# Design review: a three-helix minibinder against a Crp/Fnr family regulator

The target was a Crp/Fnr family transcriptional regulator from an Anaerolineae bacterium, possibly a single domain of the full protein. The binder was a 76-residue minibinder.

Target sequence: MTMSTIEKVLFLKTVPLFEQLHSEELVGVAQIAHQVLIRANQTFVEQGDRSEALFIIVAGEANAVIKHVGQVSRVGPKSTIGDIAIVSDGPHSSSYVSTTDITALKIDYDDFWALMNEQPKISFGIIKVLVHHLNVVIEKLQMQQPSRRGLTNMPLDIWNALEQLS

Starting design: SYAEVIILIDVAIKLLKMYHKKNGKGGKKEKVYKKLKKLLKKLKKEYEELAEAAEEFEDDDDDKKKKKKKKKKKDN

Backbone model:
């Protein structure tokens, strides 16, 4: 079953990475997002490989696996795989192995960067999502180390400056 | 992890530069852009120092060899 552009836009609105984007911006993302089927029990992202694509799960599940650690995290619908690796131009930190058949939207590296370079509103929306995620990670780390809890209001300062820039 | 924070900051700086290149010329927006970039770089430095400190508590013989190498560099 192939998703229409409208169906892709409606789905992408529910994905955290894209939640700050308006529908017109999401059309641009949808146009470069290609539906793929990944059969169960396939490694479709290999730890250490160069990032060549971003995957967004529409349906199905996968495990994240780290060599020699056996670390297993489960990802499902609305999860993005490879977003940090593609933007950082670095290797994947985990392998991903499907546990069911997966329907995903795949965005190739070159298409992703062409879109970001041509559509500044999309890149700004993604910056907002990444800064929000950064704040969440920092709060989690500060809770794990209470002696450092009151170090800085830096994440709030960053968010406020980002809002002024829009 | 601290490494995750550092990577996210680098990504944010990269995307901010792309946004600024296309939209950010002149005046008030240039000043805000410079402030935002400075804040992100300062935060990155803070977490790089935290990550370095956390690595010093890792067990292994490699840590002992690194300390010997650093001590040798301190001597003139």
């Amino acid at each position: 079953m192939t998703m229409s552009t409208i169906e892709k836009v409606l789905f992408l609105k529910t994905v955290p990475l894209f939640e700050q984007l308006h529908s017109e911006e999401l059309v641009g993302v949808a146009q470069i997002a290609h539906q793929v089927l990944i059969r169960a029990n396939q490694t479709f992202v290999e730890q250490g490989d160069r990032s060549e694509a971003l995957f967004i799960i529409v349906a199905g599940e996968a495990n994240a696996v780290i060599k020699h650690v056996g670390q297993v995290s489960r990802v499902g619908p609305k999860s993005t795989i490879g977003d940090i690796a593609i933007v950082s131009d670095g290797p994947h930190s985990s392998s991903y192995v499907s546990t069911t058949d997966i329907t995903a939207l795949k965005i190739d590296y070159d298409d992703f960067w062409a879109l970001m370079n041509e559509q500044p509103k999309i890149s700004f929306g993604i910056i907002k999502v990444l800064v929000h995620h950064l704040n969440v990670v920092i709060e989690k780390l500060q809770m794990q180390q209470p002696s450092r809890r009151g170090l800085t209001n830096m994440p709030l300062d960053i968010w406020n400056a980002l809002e002024q820039l829009s | 992890s601290y490494a995750e924070v550092i990577i996210l900051i680098d990504v944010a700086i990269k995307l901010l530069k792309m946004y600024h290149k296309k939209n950010g010329k002149g005046g008030k927006k240039e000043k805000v852009y410079k402030k935002l970039k400075k804040l992100l770089k300062k935060l990155k430095k803070e977490y790089e120092e935290l990550a370095e400190a956390a690595e010093e508590f890792e067990d292994d013989d490699d840590d002992k060899k690194k300390k010997k190498k650093k001590k040798k560099k301190k001597d003139n």

The site was mostly helical and largely nonpolar. The binder's helix 1 lay along target residues from Val87 through Trp113, Met116 and Pro120 to Leu134 and Leu141. Its helix 2 covered a second greasy patch, Met154 to Leu165. Polar openings were few: Gln145, His133, Asn117, Ser123 and some exposed backbone. The binder's helix 3 had no target contacts. All structures and binding effects described here, however plausible, were computed and never measured.

## 1. Candidate S1I

The substitution was S1I, in the loop before helix 1. Judged against the starting design, the S1I variant's predicted hold on the target was far looser, so the lead did not change. Ser1 had only grazed the target's Val137 and Leu141. With Ile1, the model no longer placed the binder dependably. The contacts do not explain this, since a nonpolar side chain should suit those two neighbors.

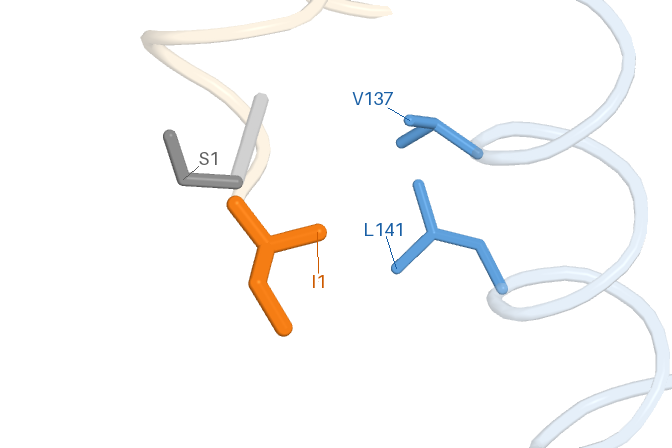
Close-up of S1I, with the old side chain in gray, the new one in orange, and the target's Val137 and Leu141 in blue. Throughout, dashed lines are the polar contacts of just the one model drawn; some don't hold up in repeat predictions, and the text doesn't count them.

## 2. Candidate V11A + V32R

This candidate, built from the starting design, combined V11A in helix 1 with V32R in helix 2. Toward the target, it was predicted to be the stronger binder, and it became the current lead. Val11 had packed against the target's Val87, Ser88 and Leu130; Ala11 kept only Val87. Val32 had rested on Ala161, Gln164 and Leu165. Arg32 gave up Ala161 but kept the other two, and its side chain hydrogen-bonded to the backbone of Gln164. That new polar contact may have outweighed the lost packing, though the two substitutions were not separated.

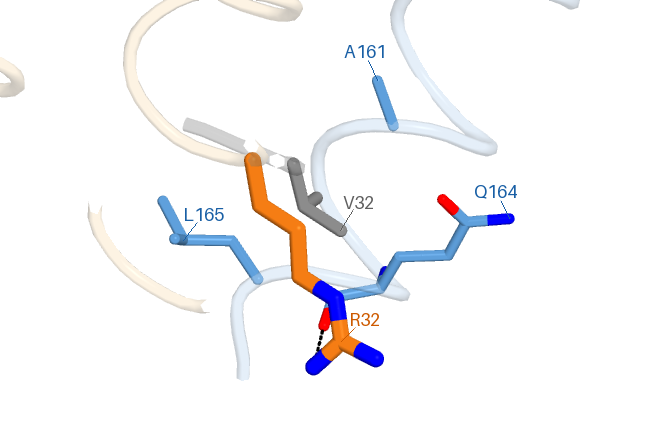
Close-up of V32R beside the target's Ala161, Gln164 and Leu165.

## 3. Candidate S1K + K14T + Y19T

The substitutions were S1K, K14T and Y19T. Predicted binding strength for this variant seemed lower than for the current lead, which was kept. Lys14 had packed on the target's Trp113 and hydrogen-bonded to the backbone of Val87; Thr14 only brushed both. Tyr19 had covered Pro120, Phe124 and Leu165, whereas Thr19 held Phe124 and a hydrogen bond to Ser123. Lys1 made little contact, as Ser1 had. The binder's Tyr33 moved onto Phe124 and Leu165. The likeliest reason is that the shorter threonines covered less surface, but no single change can be blamed.

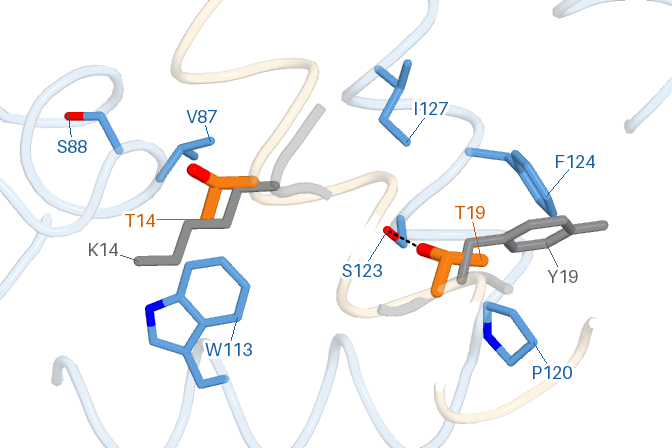
Close-up of Y19T and K14T, with target residues including Val87, Trp113, Ser123 and Phe124.

## 4. Candidate K14P + Y19A

Here K14P was paired with Y19A, both in helix 1. Judged against the current lead, the variant's predicted hold on the target was looser, and it was not carried forward. Pro14 lost the lysine's hydrogen bond and all but a trace of its contact with the target's Val87 and Trp113. Ala19 kept Phe124 but lost Pro120 and Leu165. Binder residues Ala11, Lys29 and Tyr33 picked up packing, while Arg32 lost its hydrogen bond to Gln164. Proline fits poorly inside a helix, which may have contributed alongside the lost tyrosine ring.

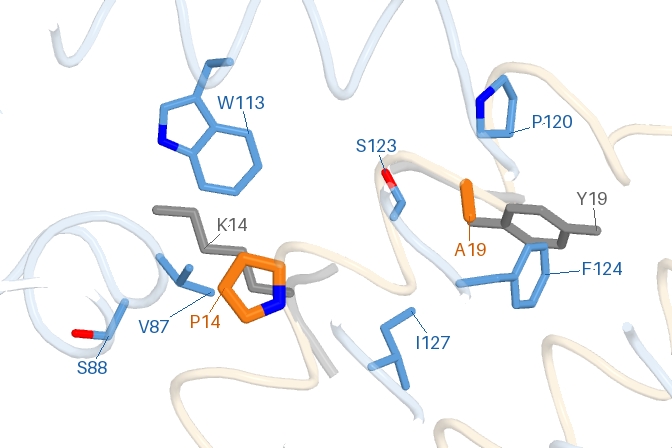
Close-up of Y19A and K14P, with target residues including Val87, Trp113, Pro120 and Phe124.

## 5. Candidate K74Y

A single substitution, K74Y in helix 3, was made to the current lead. Toward the target, it was predicted to be neither stronger nor weaker, so the lead stayed. Neither Lys74 nor Tyr74 made a lasting contact with the target, which fits the flat result.

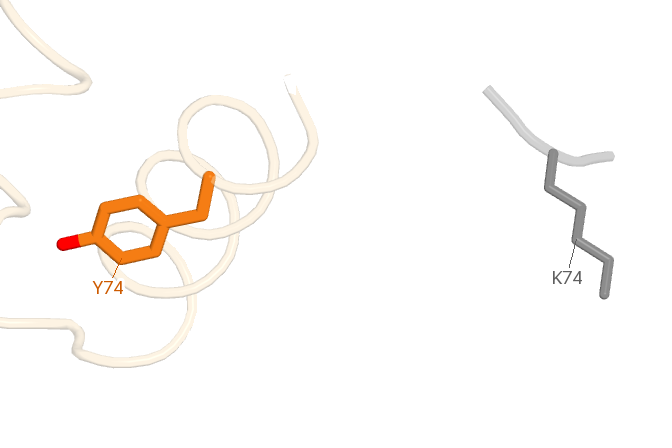
Close-up of K74Y, with the old binder laid onto the new pose and no target residue near enough to draw.

## 6. Candidate K14E + L36N

This candidate joined K14E in helix 1 to L36N in helix 2. Its predicted binding strength seemed far lower than the current lead's, and the lead was retained. Lys14 had contacted the target's Trp113 and the Val87 backbone, while Leu36 had packed among Ile158, Ala161 and Leu162. With both replaced, no reliable placement emerged. A polar asparagine suits that nonpolar pocket badly, which may be part of the reason, but the lysine's charge was reversed at the same time.

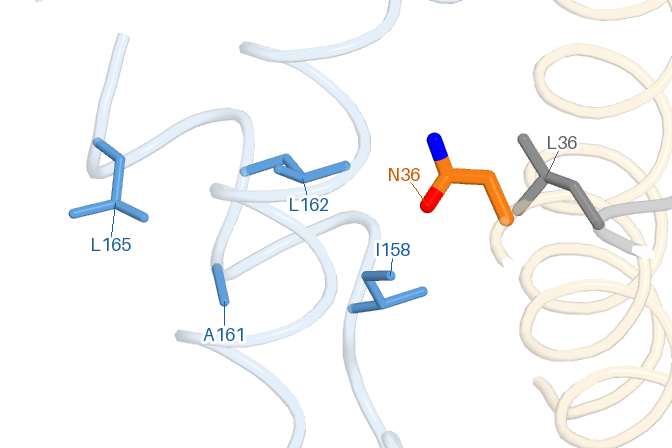
Close-up of L36N, with the target's Ile158, Ala161, Leu162 and Leu165.

## 7. Candidate A11V + L50M

The substitutions were A11V, restoring the original valine in helix 1, and L50M near the end of helix 2. Judged against the current lead, the variant's predicted hold on the target was looser, and the lead stood. Val11 regained the target's Ser88 and Leu130 in addition to Val87. Met50 kept Arg148 and added Leu151. The binder's Asn23 lost Pro120. More contact came with a weaker prediction, and the contacts do not show why.

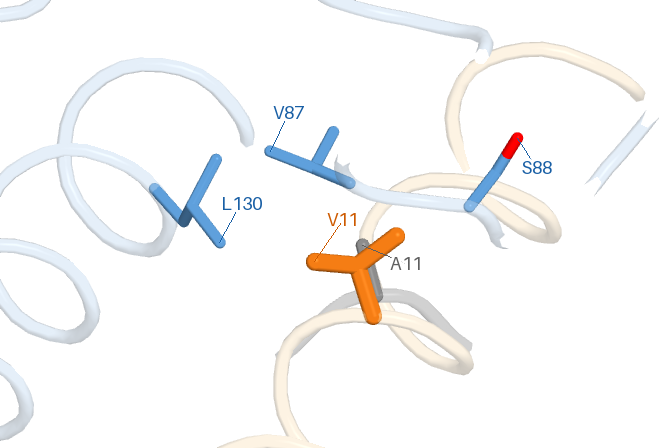
Close-up of A11V against the target's Val87, Ser88 and Leu130.

## 8. Candidate K67E

K67E, in helix 3, was the only substitution made to the current lead. Toward the target, the variant was modelled as neither stronger nor weaker, and it was not adopted. Residue 67 had no steady target contact as either lysine or glutamate, consistent with the small effect. The binder's Val5 lost its packing on the target's Val137, with no visible cost.

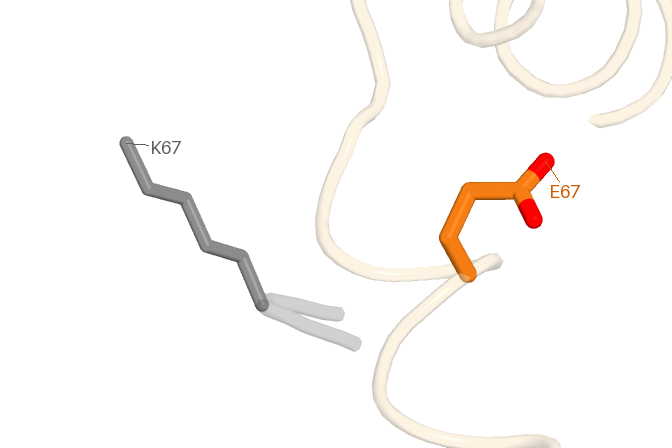
Close-up of K67E, with the old binder laid onto the new pose and no target residue near enough to draw.

## 9. Candidate E4A + L8V + M18S

Three helix 1 positions changed together: E4A, L8V and M18S. Predicted binding strength seemed far lower than for the current lead, which remained in place. Glu4 had hydrogen-bonded to the target's His133 and packed on Val137. Leu8 had covered His133 and Leu134, and Met18 had sat on Trp113, Met116 and Asn117. The model found no trustworthy pose for the variant. All three new side chains were smaller, so lost packing is a reasonable inference, but their shares cannot be divided.

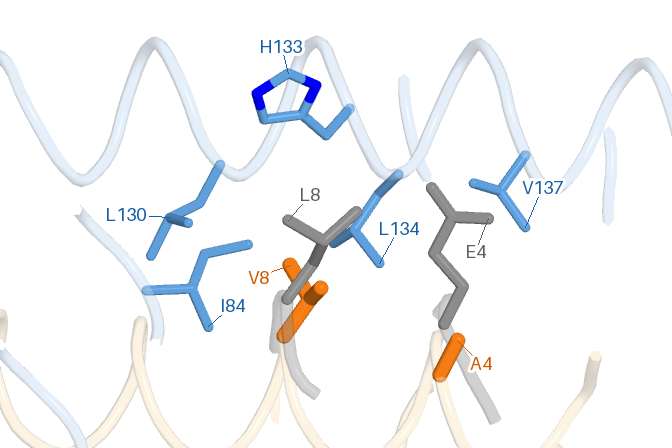
Close-up of L8V and E4A, with target residues including His133, Leu134 and Val137.

## 10. Candidate E46K

The substitution was E46K, in helix 2. Judged against the current lead, the variant's predicted hold on the target was neither firmer nor looser, so nothing was carried forward. Glu46 had scarcely met the target's Thr152, while Lys46 packed on Leu151. The new contact was probably too peripheral to matter much.

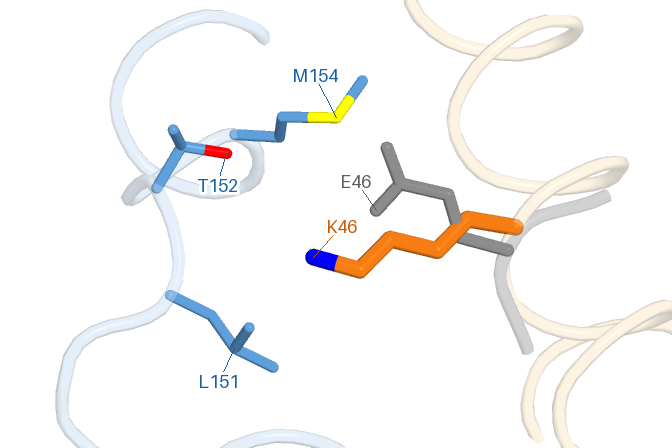
Close-up of E46K near the target's Leu151, Thr152 and Met154.

## 11. Candidate A12I

A12I, in the middle of helix 1, was made alone on the current lead. Toward the target, it was predicted to be the stronger binder, and it became the new lead. Ala12 had only skimmed the target's Ile127 and Leu130. Ile12 packed on Leu130, Val131 and Leu134. The larger nonpolar side chain probably filled space the alanine had left open, and with no other change present, the predicted gain belongs to this substitution.

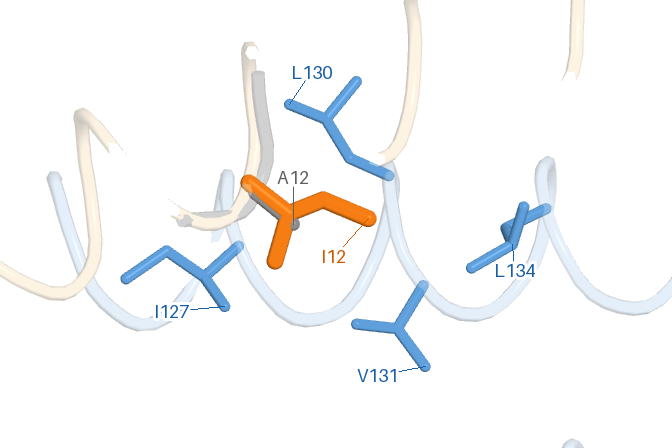
Close-up of A12I among the target's Ile127, Leu130, Val131 and Leu134.

## 12. Candidate M18F + K29Q + K67E

This candidate combined M18F in helix 1, K29Q in helix 2 and K67E in helix 3. Its predicted binding strength seemed higher than the current lead's, and all three substitutions were carried forward. Phe18 kept the target's Trp113, Met116 and Asn117 and added Ser123. Gln29 packed on Leu165, and its side chain hydrogen-bonded to that residue's backbone, where Lys29 had made only slight contact. Lys14 shifted its hydrogen bond to the Ser88 backbone, and Lys22 gained one to Asn117. Ala11 and Asn23 each lost a contact. Glu67 still touched nothing and had been neutral alone, so the gain more likely came from Phe18, Gln29 or both.

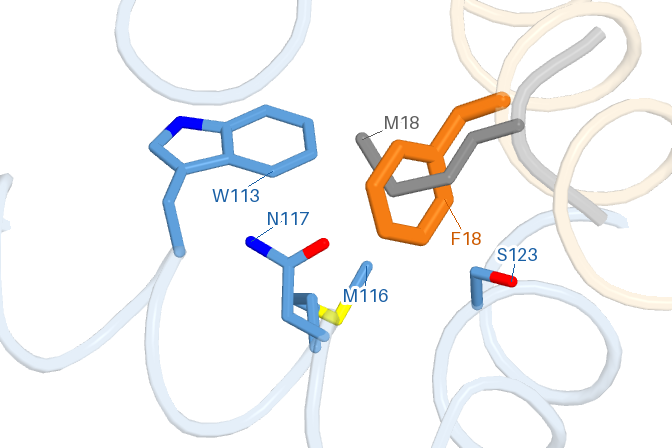
Close-up of M18F against the target's Trp113, Met116, Asn117 and Ser123.

## 13. Candidate G26S + K71D

The substitutions were G26S, in the loop between helices 1 and 2, and K71D in helix 3. Judged against the current lead, the variant's predicted hold on the target was neither firmer nor looser, and the lead was unchanged. Neither position had a steady target contact before or after, which fits the result.

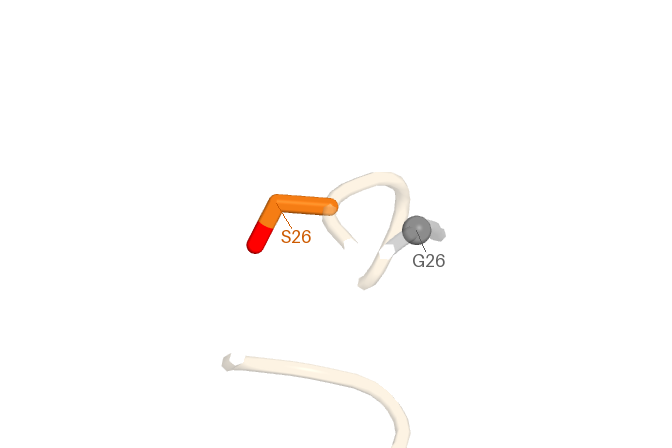
Close-up of G26S, with no target residue near enough to draw.

## 14. Candidate L16V + Y33D + K42F

L16V in helix 1 was combined with Y33D and K42F in helix 2. Toward the target, this variant was predicted to be far weaker, and the lead held. Val16 still packed on the target's Ile127. Asp33 lost the tyrosine's slight touch on Leu165, and Phe42 exchanged packing on Met154 for a faint contact with Leu151. Gln29 also lost its hydrogen bond to Leu165, and Leu43 its packing on Ile158. These losses point the right way but seem too modest to explain so large a drop.

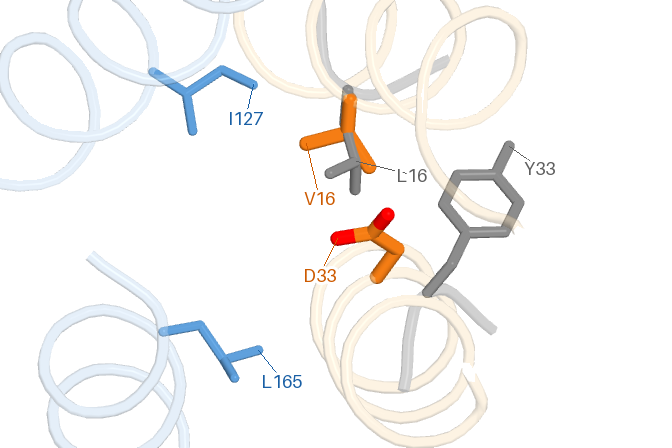
Close-up of L16V and Y33D, with the target's Ile127 and Leu165.

## 15. Candidate K71D + K74Y

Two helix 3 substitutions, K71D and K74Y, were made together. Predicted binding strength seemed level with the current lead's, so the lead was kept. Neither residue held a steady target contact in either form, in keeping with the unchanged prediction.

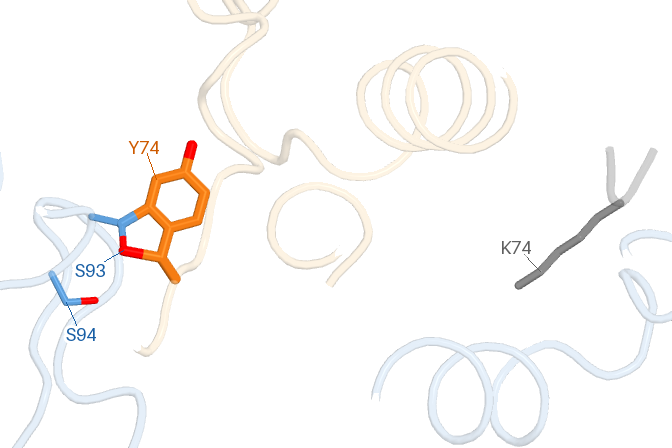
Close-up of K74Y, with the old binder laid onto the new pose and the target's Ser93 and Ser94 drawn.

## The final design

The best design overall was the candidate from section 12, carrying V11A, A12I, M18F, K29Q, V32R and K67E. It was predicted to bind far more strongly than the starting design.

Final design: SYAEVIILIDAIIKLLKFYHKKNGKGGKQEKRYKKLKKLLKKLKKEYEELAEAAEEFEDDDDDKKKEKKKKKKKDN

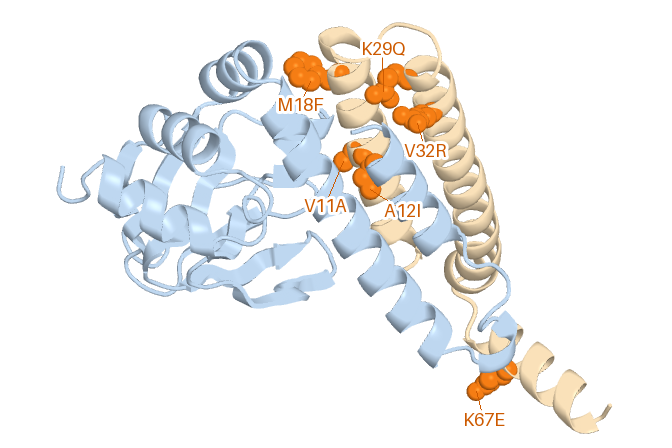
The whole final complex, with the target pale blue, the binder pale orange, and side chains that differ from the start shown as orange spheres.

## What this target wants from a binder

The predictions favor a helix 1 that is nonpolar where it meets the target's Val87 to Leu141 surface. Position 12 gave the clearest lesson: isoleucine, tested alone, improved on alanine. Phenylalanine at 18 looks favorable beside Trp113 and Met116, though it arrived with K29Q. Tyrosine at 19 and lysine at 14 are worth keeping, since every variant that replaced them was predicted weaker, always with other changes present. Alanine at 11 appears preferable to valine, again without an isolated test.

On helix 2, the predictions favor leucine at 36 against Ile158, Ala161 and Leu162, and side chains at 29 and 32 that can hydrogen-bond to the exposed backbone of Leu165 and Gln164. Glutamine and arginine did so here.

The predictions advise against isoleucine at position 1, which was harmful alone for unclear reasons. They also caution against trimming positions 4, 8 and 18 together, placing asparagine at 36 with glutamate at 14, or combining L16V, Y33D and K42F. Positions 26, 67, 71 and 74 tolerated the changes tried, as did 46, so they offer room for other needs but little predicted gain in binding.